# A minibinder on the helical face of bacteriohemerythrin

How does a small protein cover a greasy patch that is ringed with charge? This site on bacteriohemerythrin from Maridesulfovibrio is a helical surface where leucines and isoleucines lie among glutamates, lysines and other polar residues. Burying hydrocarbon is generally favorable, but stripping water from its polar neighbors has a cost.

The target sequence: MYRIKWNDKYSTGNVEIDKQHMQLFEIFNEYLAEKKKRSSLKYLILSIDLLGYCQEHFKTEEQLMLSANYPFFEEHKSEHANIYAAVENLVNKVYNGDSIDDVAADEFLFSWVEQHIVKKDCDVIEWINNGRI

The starting design, an 86-residue minibinder: QRSSSDAKALSEKLWDLFENGATFEDLIKILRRALGGDDVKVQEIIARAIAKYVYEQIRRGDPDPPEVREVLRLLSEIADKIEELQ

Backbone model:
């Protein structure tokens, strides 16, 4: 069973954002463990939990970017909207009992970690730290 | 069987509550009452109906995050209890 393990490469350097990203990794790991039981109540609840997490977490990051006048806010918010739409589509498939392409779903989750968390969220925090000078 | 007929009646009752605008506070009360019982089949029926309702509320609006988290936490407790008994 694959797990996404937290280590220093994922740290943005912001304590609150890192804490929320660690919480997301726990949701991801539980979701990955439960995908074999697609009809289970736990699997449905975890997929809804992931959507609710996105809604709250993206709001937190967007408020941080706005308060700092982050110059690439609209691009970053657009990525949040794309991620949210993909998670919503996944939840719809779980909710309806529809077929899920496991390879595509896994690639989406890993891309979220590597392309958004490691790269884009760190860019935000780096700019904020430099912009304070 | 008997559980199937009871489940249908309960589901119809829950949908009546949802149509009349059940609050997340109402859902929390129902889930806590269900957790206090020992009928796993009733617990699962309640939990699945509420999970679907919560998903629809997230889709249609922006429900209060602490209330959503508490409902999801209670749903997870029921799911864990059901899995433990299998």
């Amino acid at each position: 069973m694959y797990r996404i393990k937290w280590n220093d490469k994922y740290s943005t350097g912001n304590v609150e954002i890192d804490k929320q990203h660690m919480q997301l990794f726990e949701i991801f790991n539980e979701y990955l463990a439960e995908k074999k039981k697609r009809s289970s109540l736990k699997y449905l609840i975890l997929s809804i939990d992931l959507l609710g997490y996105c809604q709250e977490h993206f709001k937190t990051e967007e408020q941080l970017m706005l308060s700092a006048n982050y110059p690439f806010f609209e691009e970053h918010k657009s990525e949040h909207a794309n991620i949210y739409a993909a998670v919503e589509n996944l939840v719809n498939k779980v909710y309806n009992g529809d077929s899920i392409d496991d390879v595509a779903a896994d690639e989406f989750l890993f891309s979220w970690v590597e392309q958004h968390i490691v790269k884009k969220d760190c860019d935000v925090i780096e700019w904020i730290n430099n912009g304070r000078i | 069987q008997r559980s199937s007929s009871d489940a249908k009646a309960l589901s119809e009752k829950l949908w009546d509550l949802f149509e009349n605008g059940a609050t997340f506070e109402d859902l929390i009360k129902i889930l806590r009452r269900a957790l206090g019982g020992d009928d796993v089949k009733v617990q699962e029926i309640i939990a699945r109906a509420i999970a679907k309702y919560v998903y629809e509320q997230i889709r249609r609006g922006d429900p209060d995050p602490p209330e959503v988290r508490e409902v999801l936490r209670l749903l997870s407790e029921i799911a864990d209890k059901i899995e433990e008994l299998q």

The binder meets the target mainly through its third and fourth helices. Each trial makes one mutation in the current lead, the best design up to that point. All structures and binding effects described here are computed, and none has been measured.

## The inner face of helix 3

What does Y55F do? The binder's Y55 rests against the target's I48, L51, V91, N92 and Y95, and hydrogen-bonds to N92. The mutation is predicted to improve binding, and this design becomes the current lead. F55 gives up the hydrogen bond and the Y95 contact but reaches target E88, while the binder's loop residues G61 and D62 engage target Q55 and K59. A plain ring may fit better because it has no hydroxyl to pull out of water.

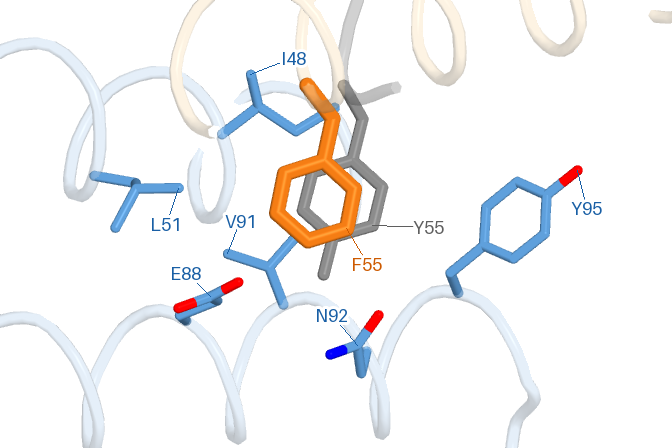
Y55F beside target I48, L51, E88, V91, N92 and Y95, with the old side chain gray, the new one orange and target residues blue. Throughout, dashed lines are the polar contacts of just the one model drawn; the text follows the consensus of the predictions, so the two can differ.

What about K52G, one turn earlier, where the lysine leans on target Y95? It scores above the current lead and is carried forward with Y55F. The glycine hardly grazes Y95, but in this design the binder's F55 touches that tyrosine. Removing the lysine may give the two rings room to meet.

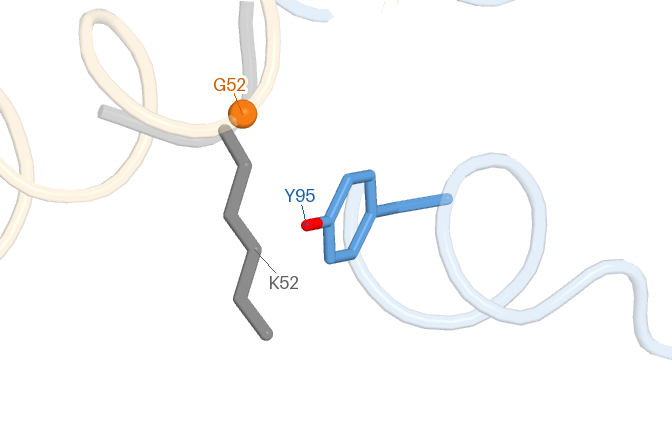
K52G next to target Y95.

## The middle of helix 4

How does L72F fare, at a leucine that lies against target I48 and D49? It is predicted to impair binding and is dropped. The ring keeps both partners, and binder R69 gains a salt bridge to target D49. However, the binder's G61, D62 and P65 lose contacts, and its D64 approaches the like-charged target E56. The extra bulk probably shifts the binder.

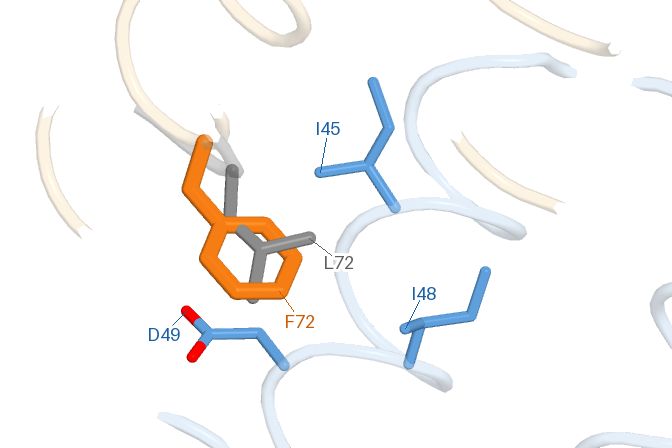
L72F with target I45, I48 and D49.

Does S76L make a difference, given that the serine hydrogen-bonds to target K42? It scores about level with the current lead, which stays in place. The leucine touches target K42, I45 and L46. Meanwhile binder R48 switches its hydrogen bond from target S39 to S40, and binder A51 and F55 let go of target L44 and E88. The gains and losses seem to cancel.

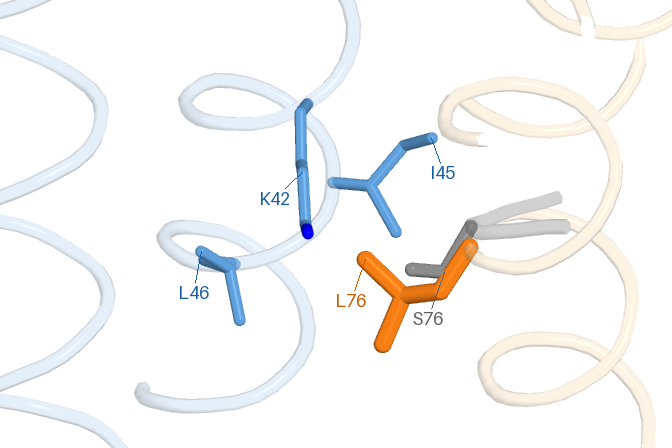
S76L with target K42, I45 and L46.

## Helix 1 and the early part of helix 3

What follows from W15E, at a helix 1 tryptophan with no lasting target contact? Predicted binding is essentially unchanged, and the mutation is not kept. The glutamate finds no steady partner either, which likely explains why so large a chemical change passes unnoticed.

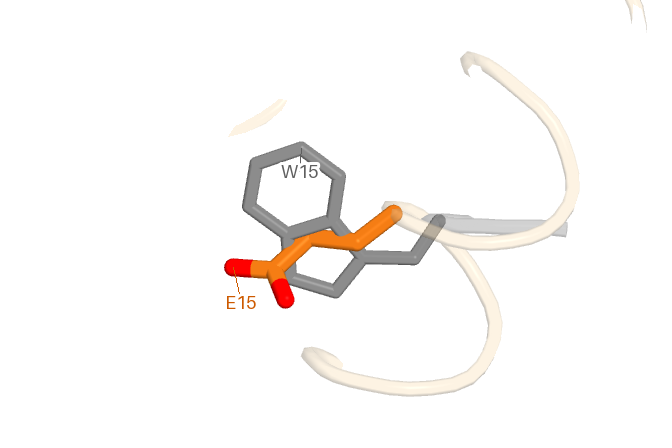
W15E, with no target residue near enough to draw.

And R48L, on helix 3? The arginine lies along target L41 and hydrogen-bonds to the backbone of target S39. The mutant scores below the current lead. Leucine only brushes target L41, L44 and Y95, and binder A51 and F55 lose touch with L44 and Y95. Arginine apparently supplies both a long stem for packing and a polar tip, a combination leucine lacks.

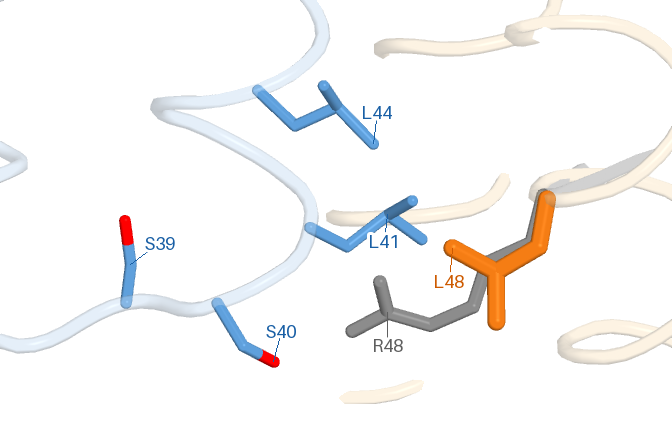
R48L near target S39, S40, L41 and L44.

## Helix 3 opposite target E88 and N92

What is the effect of R59H, where the arginine presses against target E88 and forms a salt bridge with it? It is predicted to impair binding severely. Histidine still touches E88 and hydrogen-bonds to it, but the salt bridge is gone, as are binder F55's contact with E88 and the loop's bonds to target Q55 and K59. A short, mostly neutral ring seems a poor substitute for a long cation.

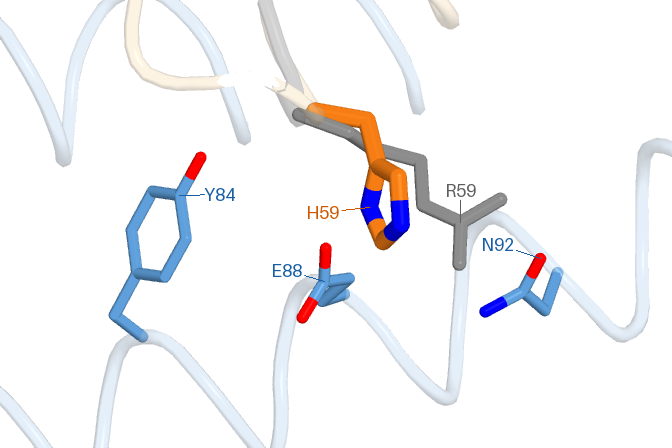
R59H with target Y84, E88 and N92.

How does R59K compare, replacing the same salt-bridging arginine with another positive residue? It scores below the current lead, though by less than histidine does. Lysine touches target E88 without forming the bridge. Charge alone appears insufficient, and the reach and shape of arginine's guanidinium group probably matter too.

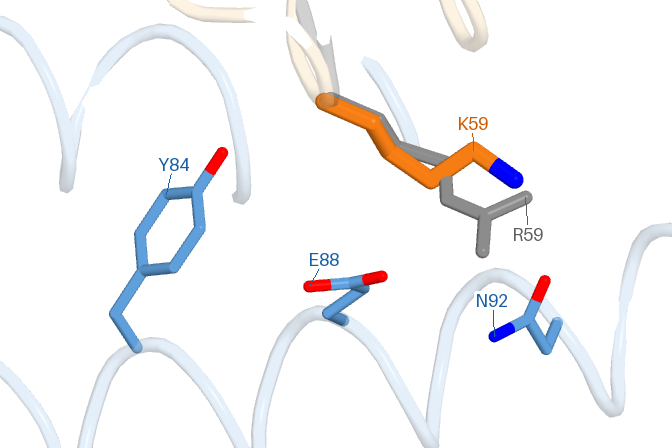
R59K with target Y84, E88 and N92.

What happens with F55N? In the current lead, the ring spans target I48, L51, E88, V91, N92 and Y95. The mutant scores far below that design. Asparagine keeps only the I48 contact, presumably because it is too small and polar to cover this broad patch.

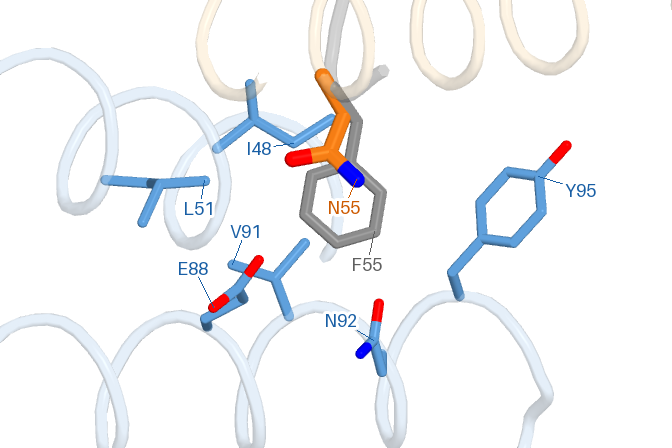
F55N among target I48, L51, E88, V91, N92 and Y95.

What does F55Y do to that same ring, now that binder position 52 is glycine? Restoring the hydroxyl is predicted to impair binding. Tyrosine hydrogen-bonds to target N92 and the backbone of E88, but no longer packs against E88 or Y95. As the first trial suggests, these hydrogen bonds may not repay the cost of burying and positioning a hydroxyl.

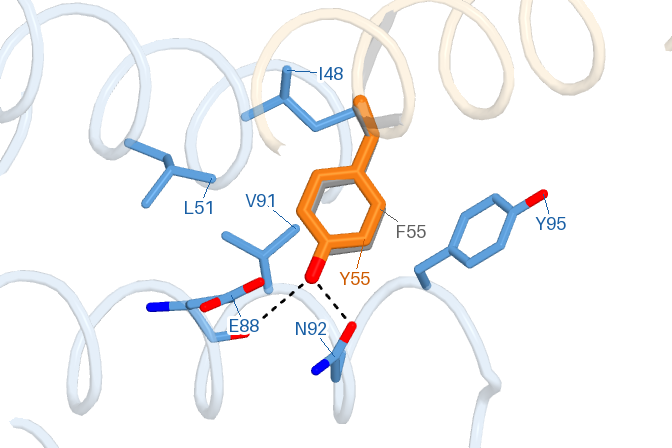
F55Y among target I48, L51, E88, V91, N92 and Y95.

And F55P, which exchanges this widely contacting aromatic for proline? The design falls far below the current lead, and the modelling cannot place it reliably on the target. Beyond removing the aromatic surface, proline probably distorts helix 3, since it lacks the backbone NH that a helical hydrogen bond requires.

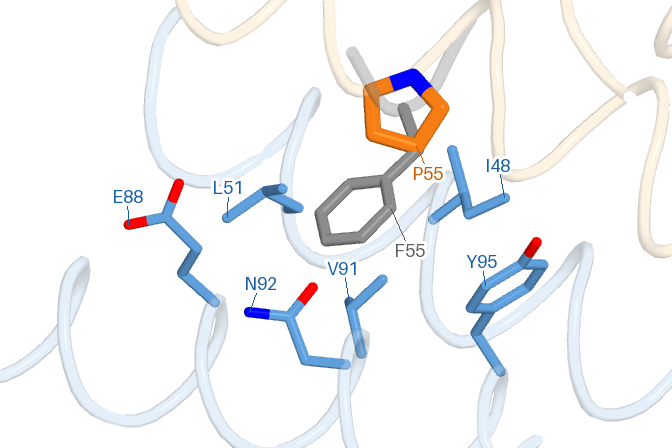
F55P with target I48, L51, E88, V91, N92 and Y95.

## Around target L41 and I45

How does the interface respond to L75V, at a helix 4 leucine that sits against target I45? The mutation is predicted to impair binding greatly. Valine still touches I45, and binder S76 now does too, but the distant loop loses its bonds to target Q55 and K59. Valine is shorter and less suited to helices, so it may alter how the whole helix sits.

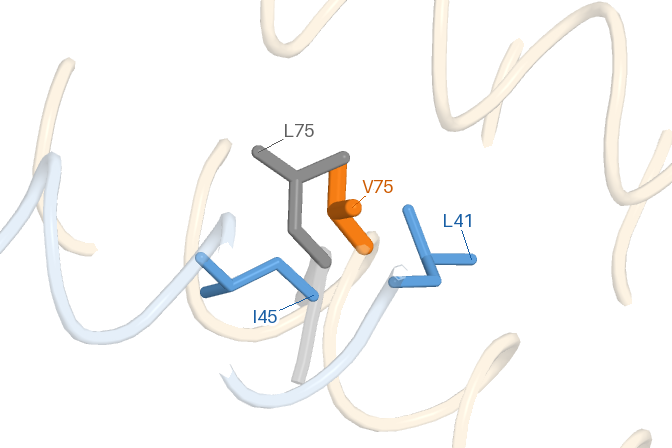
L75V beside target L41 and I45.

What comes of A47M, where a helix 3 alanine meets target L41? It scores below the current lead. Methionine keeps that contact, but binder R48 loses both S39 and L41 on the target, and binder A51 leaves target L44. The longer side chain likely crowds its neighbors off the surface.

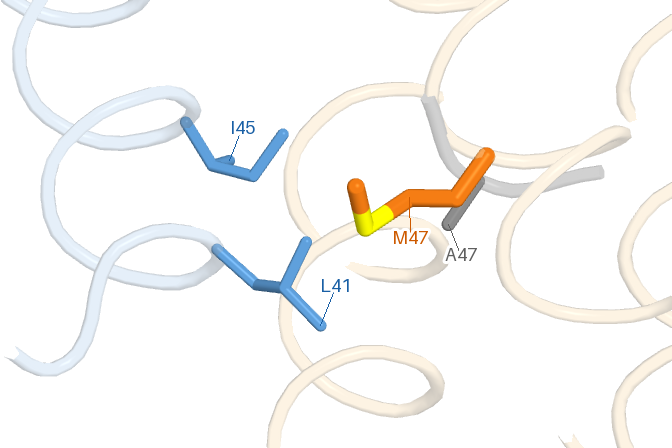
A47M beside target L41 and I45.

What about L75P, a different replacement for the leucine against target I45? This design scores far below the current lead. No dependable bound arrangement emerges, so there are no new contacts to read. A proline-induced disruption of helix 4 is a plausible cause.

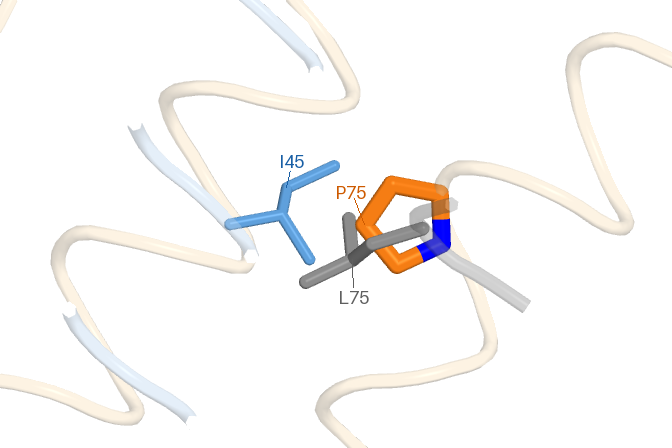
L75P with target I45.

## The loop and the start of helix 4

What does R69V change, at a helix 4 arginine that forms a salt bridge with target E56? It is predicted to impair binding. Valine makes no sustained contact, and the binder also loses R48's and G61's hydrogen bonds and P65's packing. The charge pair probably helps hold this end of the helix against the target.

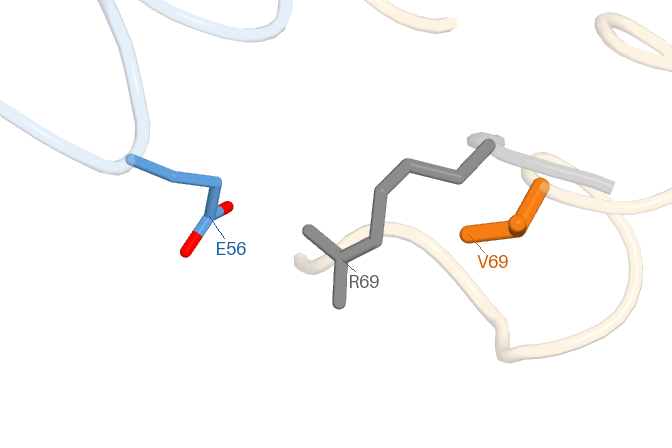
R69V opposite target E56.

How does P65D turn out, given that this proline, early in helix 4, rests on target E56? The mutant ranks below the current lead. Aspartate has no steady partner, and the loop's bonds to target Q55 and K59 disappear. Lost packing and repulsion from E56 could both contribute.

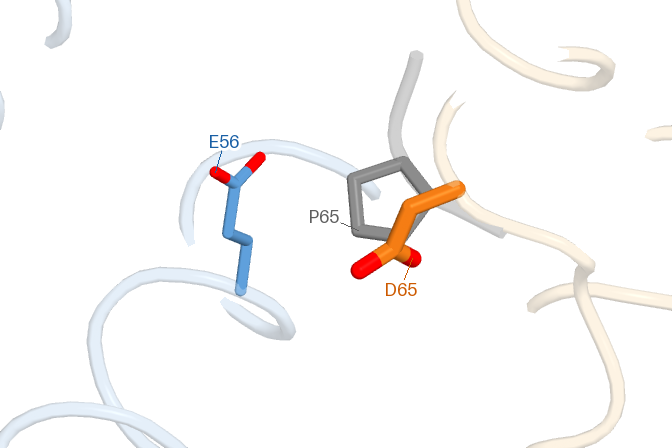
P65D opposite target E56.

What about I58S, on helix 3 just before the loop? The isoleucine covers target L51 and G52, and its backbone hydrogen-bonds to target Q55. The change is predicted to impair binding sharply. Serine only skims target L51, Q55 and Y84, while binder P65 and L72 lose their hold on target E56 and I48. Isoleucine likely fills the hollow over the target's glycine, helping to seat both binder helices.

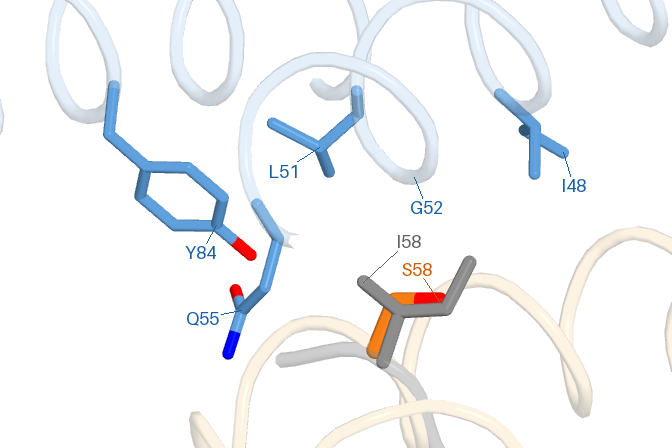
I58S with target I48, L51, G52, Q55 and Y84.

Does D62E matter, adding one methylene to the loop aspartate that forms a salt bridge with target K59? It scores far below the current lead. Glutamate makes only glancing contact with target Q55 and K59. Binder G61 loses its bond to Q55, and binder P65 and R69 both release target E56. With charge unchanged, the likely explanation is that the loop's geometry depends on the shorter side chain.

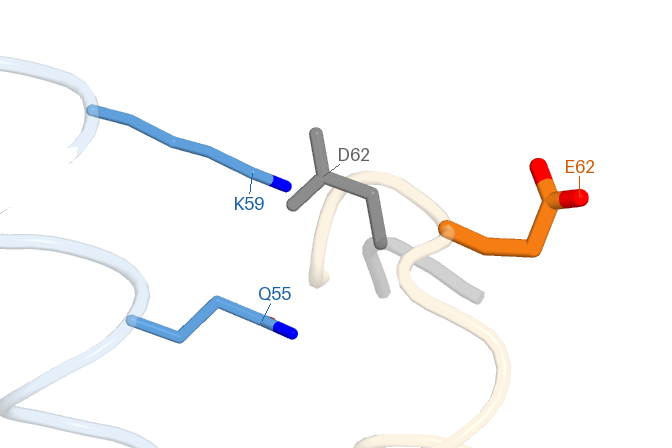
D62E near target Q55 and K59.

## The interface as a whole

The best design overall is K52G+Y55F. It scores far above the starting design, and its interface is predicted with confidence.

Its sequence: QRSSSDAKALSEKLWDLFENGATFEDLIKILRRALGGDDVKVQEIIARAIAGYVFEQIRRGDPDPPEVREVLRLLSEIADKIEELQ

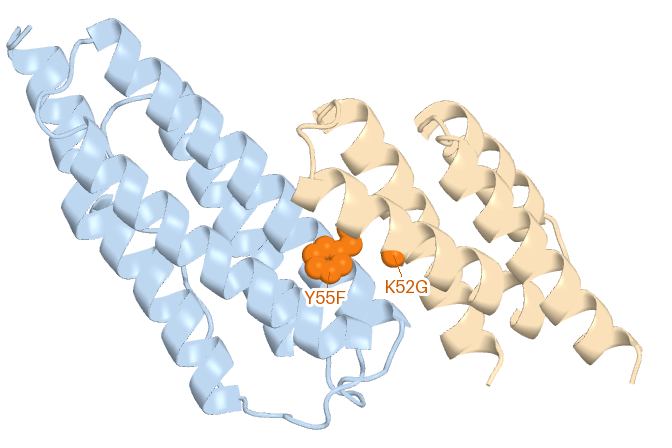
The final complex, with the target pale blue, the binder pale orange and the changes K52G+Y55F as orange spheres.

The predictions favor a closely fitted hydrophobic center. Binder position 55 does best with phenylalanine across the target patch around I48, L51 and V91, and position 58 with a substantial nonpolar side chain over target L51 and G52. Leucines suit binder positions 72 and 75, facing target I48 and I45. Small residues are preferred nearby, with alanine ahead of methionine at binder position 47 and glycine ahead of lysine at 52.

Around the rim, the predictions favor polar partners of the proper length. Binder R59 and R69 pair with target E88 and E56, binder R48 reaches the backbone of target S39, and binder D62 pairs with target K59, with proline favored close by at binder position 65. The loop's bonds vanish in many lower-scoring designs, even after distant mutations, so they are worth checking after any change. Binder positions 15 and 76 tolerate the replacements tried.

The changes to avoid, by these predictions, are prolines within the contacting helices, small polar residues in the hydrophobic center, and extra bulk at binder positions 47 and 72. Even swaps that preserve charge or hydrophobicity deserve caution, because this surface appears to select for side-chain shape as well.